# Designing a minibinder against a RelE/ParE family toxin

The target was a type II toxin-antitoxin system RelE/ParE family toxin from Bacteroidota.

Target sequence: MRVNWSKAALSQLEKALDFISGQGFIDYAIEVEDGIVSRIENLPENYNIYPIDKYKNGNDGSFRAFEFNEYRVSYRIKKSEIKILRIRHTSRKPLNY

Starting binder sequence: MALSKRERIRRLEREMRAEVERNVRRGSSFREARRDLRRLLREFNRRNPDPELRNRAGRLYLLMRFLFVEEREEARRRRRR

Predicted structure:
């Protein structure tokens, strides 16, 4: 089982880290990047440890999410892959998808 | 002869780009690519305690992390064709 990043998730993480580093907090931006990516890379071994994503409409139990340092990471468990769907700051209005 | 701050960052960028290319070519995991890029960043920060250089090197590291992901995704798409 492998990790597959959607273009949206990559763009969202890039924008988040650009925002943090642009505020002058480079060490924190690195911490956020390391923590999010480490948790994502560990998902093939531990994909069921995070809760079902309450923002996913019609969720059949395959859509899950975790939060780290005020970012919510949404992913889907598929037969041969873990797909990373979106990464959003938790202070933003939640969006159903 | 001491290298300017600009030249030191330019050298780090070349080194990090080479690491990205190598890791994409060999099919590295995110963890493996992170380790290799982190080593370059830590060594640079040890040699260059200046806060300006630390900030610039850290941002370069983050850029190279994204470059690795993008290049790996592009390589994966080519194999599907």
């Amino acid at each position: 089982m492998r990790v597959n990043w959607s273009k949206a998730a990559l763009s969202q993480l890039e924008k988040a880290l650009d925002f943090i580093s642009g505020q002058g907090f480079i060490d924190y931006a690195i911490e956020v990047e390391d923590g999010i990516v480490s948790r994502i890379e560990n998902l093939p071994e531990n994909y069921n440890i995070y809760p079902i994503d309450k923002y996913k409409n019609g969720n059949d139990g395959s859509f899950r999410a975790f939060e780290f340092n005020e970012y919510r990471v949404s992913y889907r468990i598929k037969k041969s892959e873990i797909k990373i769907l979106r990464i959003r700051h938790t202070s933003r209005k939640p969006l159903n998808y | 002869m001491a290298l300017s701050k600009r030249e030191r960052i330019r050298r780090l960028e070349r080194e990090m780009r080479a690491e990205v290319e190598r890791n994409v070519r060999r099919g590295s995991s995110f963890r493996e690519a992170r380790r290799d890029l982190r080593r370059l960043l830590r060594e640079f920060n040890r040699r260059n305690p200046d806060p300006e250089l630390r900030n610039r090197a850290g941002r370069l590291y983050l850029l190279m992390r994204f470059l690795f992901v993008e290049e790996r995704e592009e390589a994966r798409r080519r194999r599907r064709r």

All structures and all effects of sequence changes described here were predicted by computer, not measured.

## Step 1: F30Y/R34V

F30Y/R34V, in the binder's second helix, reduced predicted binding relative to the starting design. Binder Phe30 had rested against target Trp5, Val37 and Glu41, and tyrosine kept only the latter two. Valine could not replace the hydrogen bond from binder Arg34 to target Ser38. These losses apparently outweighed a new salt bridge between binder Arg59 and target Asp18.

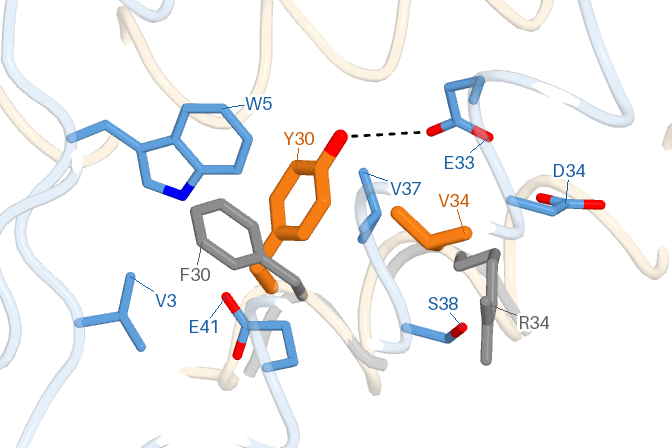
F30Y/R34V, with old side chains in gray, new ones in orange, and target residues including Trp5, Val37 and Ser38 in blue. Throughout, dashed lines are the polar contacts of just the one model drawn; some don't hold up in repeat predictions, and the text doesn't count them.

## Step 2: R65H/R76M

The third-helix swaps R65H/R76M underperformed in silico. Binder Arg65 had formed a salt bridge with target Glu33; the shorter, mostly neutral histidine hydrogen-bonded to it and touched target Val37. Binder Met76 stayed against target Arg2 without the former like-charge pairing, but any relief this offered was not enough.

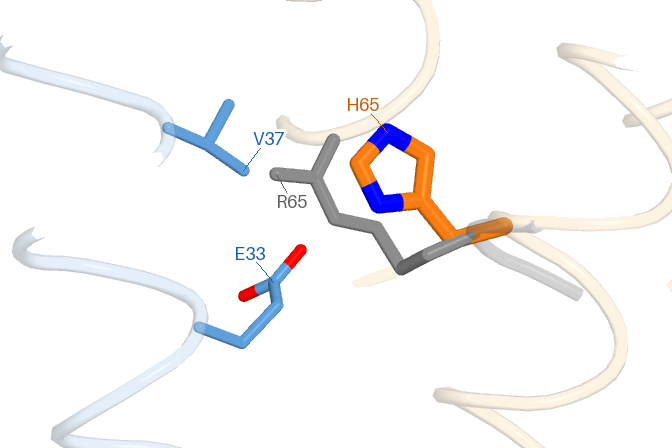
R65H beside target Glu33 and Val37.

## Step 3: F30T/Y61K

F30T/Y61K came out far behind in the prediction. The binder could no longer be placed reliably, so its new contacts were unknown. The swaps removed aromatic rings from two helices, and with them probably the nonpolar cover that binder Phe30 gave target Trp5 and Val37, and that binder Tyr61 gave target Ile30.

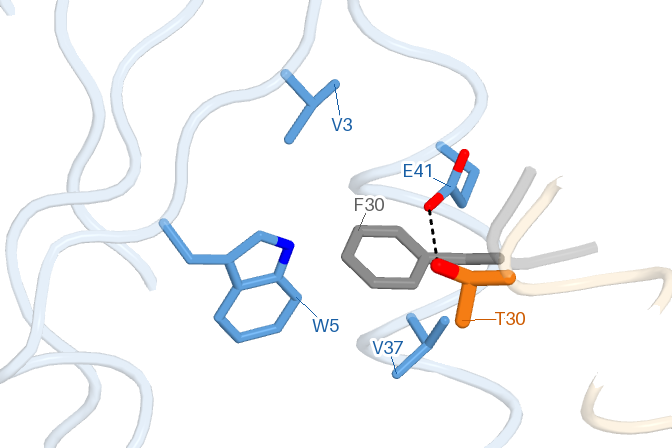
F30T with target Trp5, Val37 and Glu41.

## Step 4: R34K/F66N

R34K/F66N was computed to be unfavorable. Binder Lys34 traded the hydrogen bond to target Ser38 for a salt bridge with Asp34. On the third helix, binder Phe66 had lain against target Leu13, Glu14 and Leu17, whereas asparagine touched Glu14 and hydrogen-bonded to Asp18. A polar amide near those leucines may have been a poor fit.

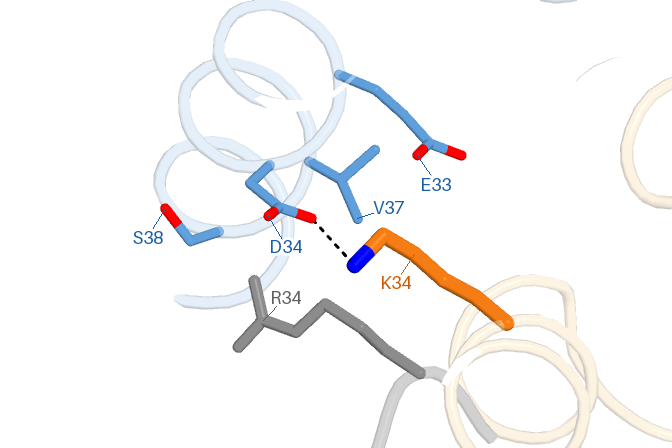
R34K near target Glu33, Asp34, Val37 and Ser38.

## Step 5: Y61F/L62V

Predicted binding fell sharply with Y61F/L62V, and no dependable arrangement of the complex emerged. Binder Tyr61 had touched target Ile30, while its third-helix neighbor Leu62 reached target Leu17, Ile30 and Glu33. Both swaps looked conservative, but one removed a hydroxyl and the other introduced a shorter side chain less suited to a helix. Either could have mattered.

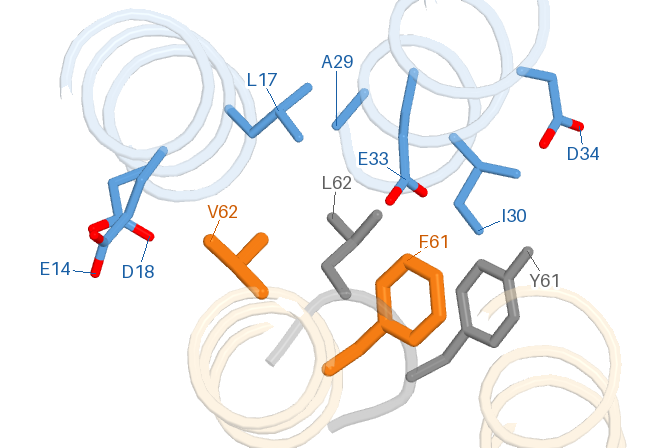
Y61F/L62V amid target Leu17, Ala29, Ile30 and Glu33.

## Step 6: L62F/E73V

L62F/E73V left predicted binding essentially unchanged and was not kept. Binder Phe62 retained target Leu17 and Ile30 and reached Ser21 and Ala29 in place of Glu33. Further along the third helix, Glu73 had only grazed target Asn4, and valine found no lasting partner. The binder shifted, its Phe66 leaving target Leu13 and Glu14 while its Arg34 and Arg38 paired with target Glu33. Gains and losses may have canceled.

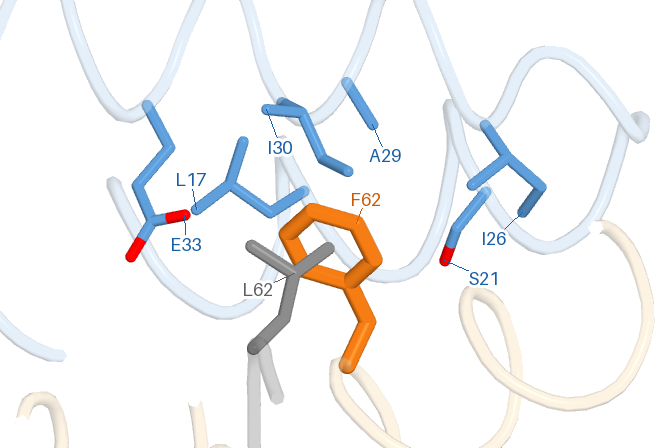
L62F among target Leu17, Ser21, Ala29 and Ile30.

## Step 7: Y61R/R65K

Y61R/R65K underperformed badly in silico, leaving the binding geometry unresolved. A charged group replaced the binder ring that had met target Ile30, and lysine replaced the arginine paired with target Glu33. Preserving the positive charge at binder position 65 was therefore not sufficient in this combination.

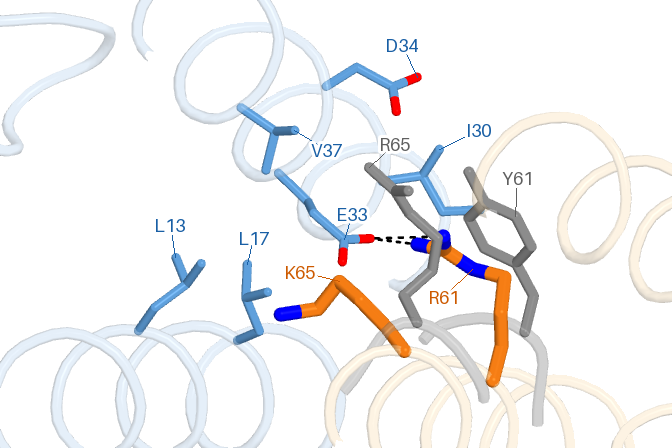
Y61R/R65K with target Ile30, Glu33 and Asp34.

## Step 8: F30Y/E73Q

F30Y/E73Q greatly improved predicted binding and became the best design so far. Where binder Glu73 had merely brushed target Asn4, glutamine lay against Asn4 and Trp5, hydrogen-bonding to the former and to the backbone of the latter. Its amide, able to donate as well as accept hydrogen bonds, plausibly suited this target strand better than a carboxylate.

Binder Tyr30 lost target Trp5, kept Val37 and Glu41, and gained a hydrogen bond to Glu33. F30Y had also appeared in the unfavorable step 1, which hinted at a role for Gln73, although neither swap was tested alone.

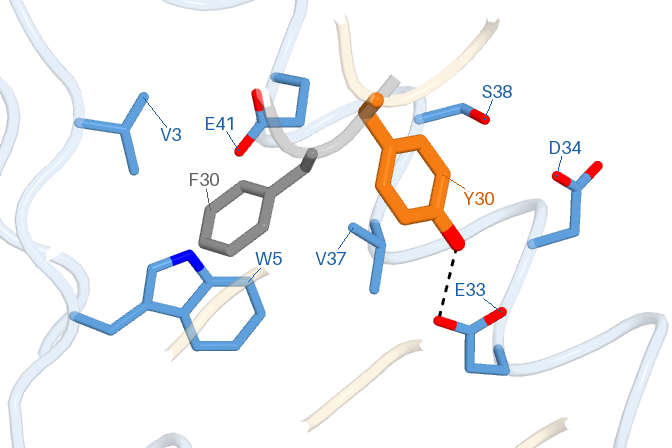
F30Y beside target Trp5, Glu33, Val37 and Glu41.

## Step 9: R59M/L62D

Against the new best design, R59M/L62D was computed to be strongly unfavorable, and it yielded no trustworthy placement. Methionine lacked the polar group with which Arg59, on the binder's third helix, had hydrogen-bonded to target Ser21. Binder Leu62 had sat against target Ala29, Ile30 and Glu33, where aspartate would probably face both partial burial and charge repulsion.

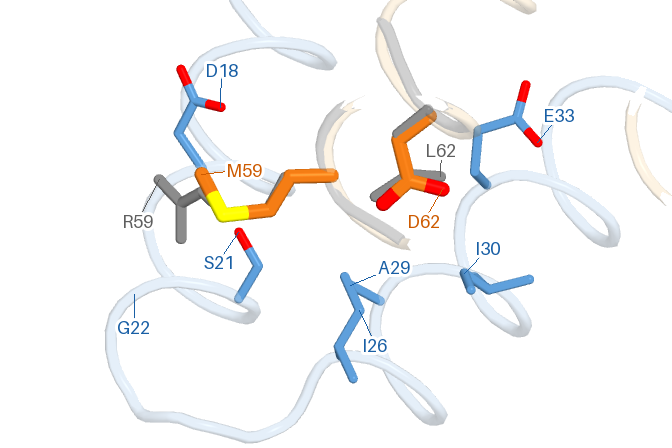
R59M/L62D overlaid on the earlier design's pose, with target Ser21, Ala29, Ile30 and Glu33.

## Step 10: Y61G/R72G

The swaps Y61G/R72G came out behind in the prediction. Binder Tyr61 had touched target Ile30, and binder Arg72 had formed a salt bridge with target Glu41; neither glycine maintained any contact. The flexibility of glycine may also have weakened the third helix.

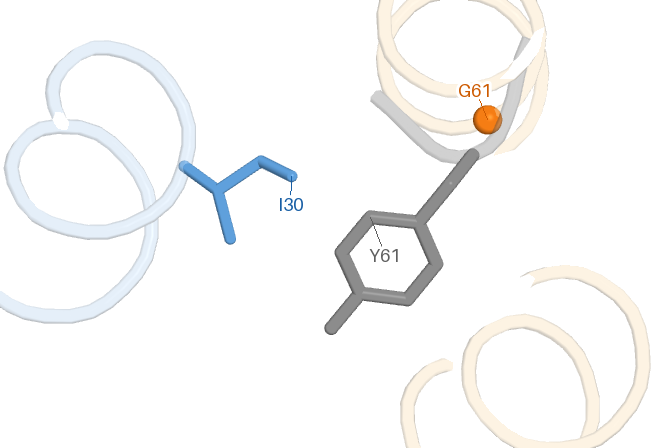
Y61G next to target Ile30.

## Step 11: F66V/V69L

F66V/V69L outperformed the best design so far in silico and was carried forward. Binder Phe66 had spanned target Leu10, Leu13, Glu14 and Leu17, while valine touched only Leu13. One helical turn away, the longer Leu69 kept target Trp5 and added Val37. Binder Leu63 also met target Glu14, and binder Arg65 bonded to the backbone of target Ile30, though binder Tyr30 lost its bond to target Glu33. Redistributing nonpolar bulk may have let the helix sit more comfortably.

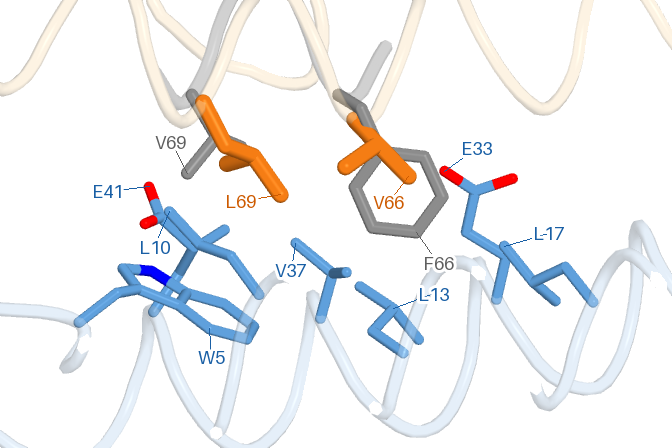
F66V/V69L with target Trp5, Leu10, Leu13, Leu17 and Val37.

## Step 12: L62Y/L69P

With L62Y/L69P, predicted binding was greatly reduced, and the binder's position became uncertain. Proline, lacking a backbone amide hydrogen, probably disturbed the helix where binder Leu69 had met target Trp5 and Val37. Tyrosine at binder position 62 may also have crowded target Ala29 and Ile30, although the similar phenylalanine had been tolerated in step 6.

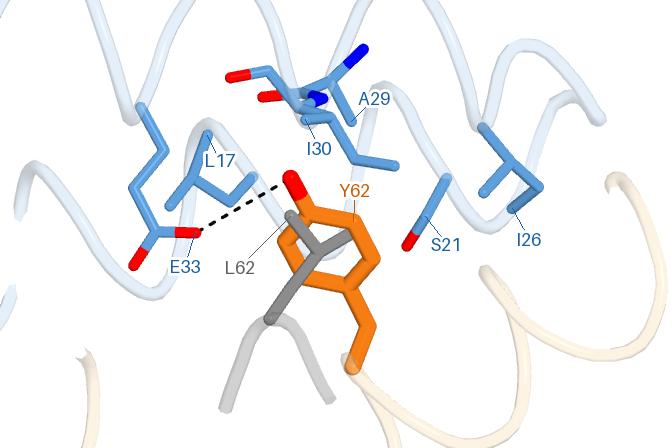
L62Y near target Leu17, Ala29, Ile30 and Glu33.

## Step 13: L62K/Q73M

L62K/Q73M fell far behind in the prediction, with no credible docked structure to inspect. Lysine brought a charge to the site where binder Leu62 had met target Ala29 and Ile30. Methionine could not reproduce the hydrogen bonds from binder Gln73 to target Asn4 and Trp5. Two separate anchors may thus have been lost together.

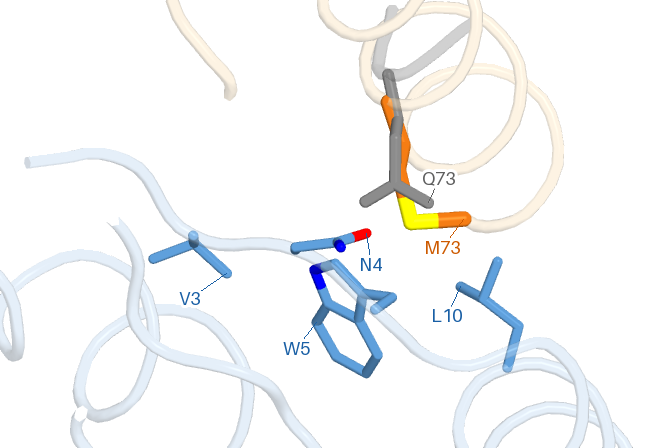
Q73M superimposed on the earlier design's pose, beside target Asn4 and Trp5.

## Step 14: L62Q/R65Q

The double glutamine swap L62Q/R65Q was computed to be unfavorable. Binder Gln62 hydrogen-bonded to target Ser21 and the Ala29 backbone but lost Ile30. Binder Gln65 replaced salt bridges to target Glu33 and Asp34 with hydrogen bonds, and binder Leu63 and Val66 drew away from target Glu14 and Leu13. The new polar bonds, which compete with water, may not have repaid the lost nonpolar contact.

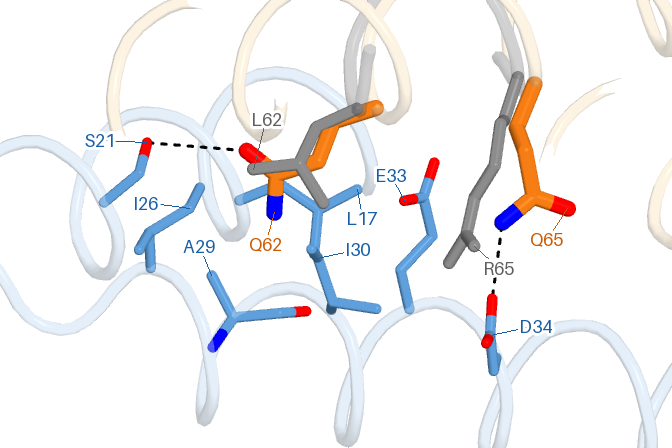
L62Q/R65Q among target Ser21, Ala29, Ile30, Glu33 and Asp34.

## Step 15: R34K/Q73N

R34K/Q73N reduced predicted binding. Binder Lys34 preserved the salt bridge that arginine now made with target Asp34. Binder Asn73, one methylene shorter than glutamine, still bonded to the backbone of target Trp5 but no longer reached Asn4. This suggested that length mattered at position 73, though the lysine could also have contributed.

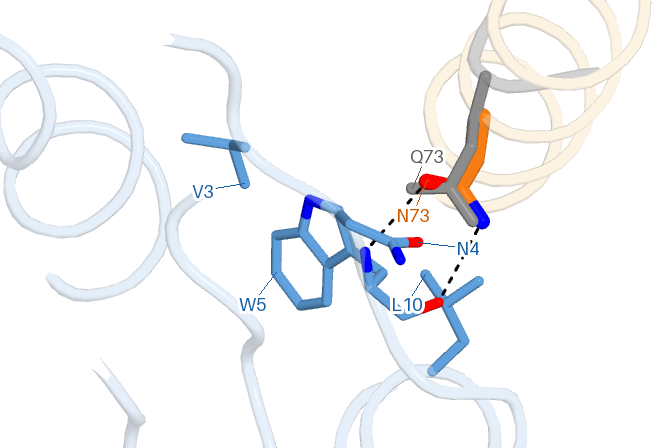
Q73N with target Val3, Asn4, Trp5 and Leu10.

## Step 16: R34K/R59K

R34K/R59K underperformed in silico. Binder Lys34 again held target Asp34. In the best design so far, binder Arg59 formed a salt bridge with target Asp18 and hydrogen bonds to its backbone and to Ser21; lysine simply leaned on target Ser21 and Ile26. Arginine's broad guanidinium group seemed to support a network that charge alone did not.

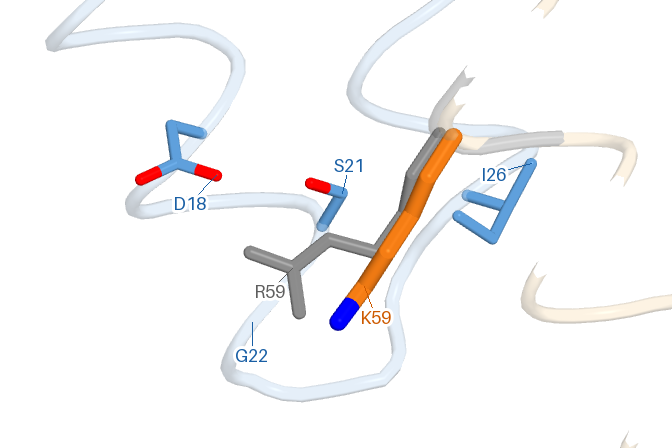
R59K near target Asp18, Ser21 and Ile26.

## Step 17: R34E/L62M

The prediction put R34E/L62M behind the best design so far. Binder Met62 kept leucine's contacts with target Ala29, Ile30 and Glu33 and added Leu17. Binder Glu34, however, lost the salt bridge to target Asp34 and found no stable substitute. Charge reversal opposite an acidic surface was the likelier cause, though it was not isolated.

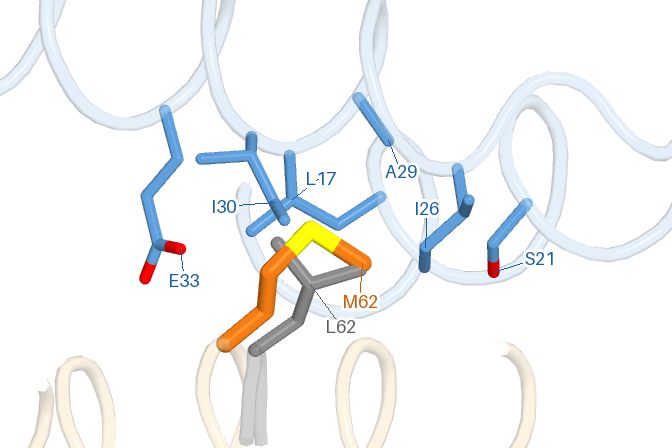
L62M amid target Leu17, Ala29, Ile30 and Glu33.

## Step 18: L63A/R65V

L63A/R65V came out ahead in the prediction and was kept. Binder Ala63 gave up leucine's contact with target Glu14. Binder Val65 still touched target Glu33, but without arginine's salt bridges to Glu33 and Asp34 or its bond to the Ile30 backbone. Meanwhile, binder Tyr30 gained hydrogen bonds to both of those acidic residues. Smaller side chains may have made room for this, but the contacts did not fully explain the gain.

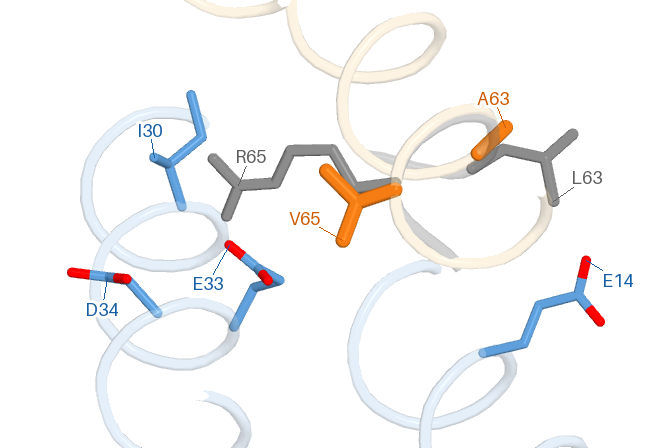
L63A/R65V with target Glu14, Ile30, Glu33 and Asp34.

## The final design: F30Y/L63A/R65V/F66V/V69L/E73Q

The best design overall combined the swaps of steps 8, 11 and 18. It far outperformed the starting design in silico, and its interface was predicted with confidence.

Final binder sequence: MALSKRERIRRLEREMRAEVERNVRRGSSYREARRDLRRLLREFNRRNPDPELRNRAGRLYLAMVVLFLEERQEARRRRRR

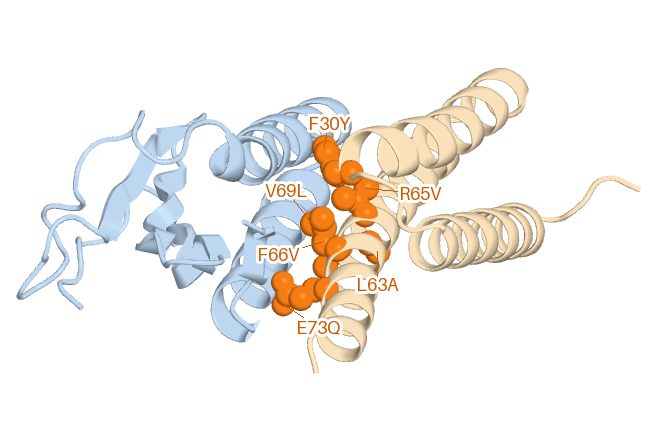
The final complex, with the target in pale blue, the binder in pale orange and side chains changed from the start as orange spheres.

## What the predictions favored

Because swaps came in pairs, the preferences of single positions remained inferences. Along the binder's third helix, the predictions favored nonpolar cover: Tyr61 on target Ile30, Leu62 among target Leu17, Ala29 and Ile30, and Leu69 against target Trp5 and Val37. Between these, the best design carried small nonpolar residues at positions 63, 65 and 66, despite the contacts this sacrificed.

The favored polar groups had long reach. Binder Gln73 bonded to the target strand at Asn4 and Trp5, and binder Tyr30 to target Glu33 and Asp34. Binder Arg34 and Arg38 paired with target Asp34, binder Arg72 with target Glu41, and binder Arg59 hydrogen-bonded to target Ser21.

The predictions disfavored designs that replaced binder Tyr61, Arg34 or Arg59, even conservatively, or that shortened Gln73 or removed its amide. They also went against designs with charged or polar residues, or the shorter valine, at position 62, with histidine, lysine or glutamine at position 65, and with glycine or proline within the third helix.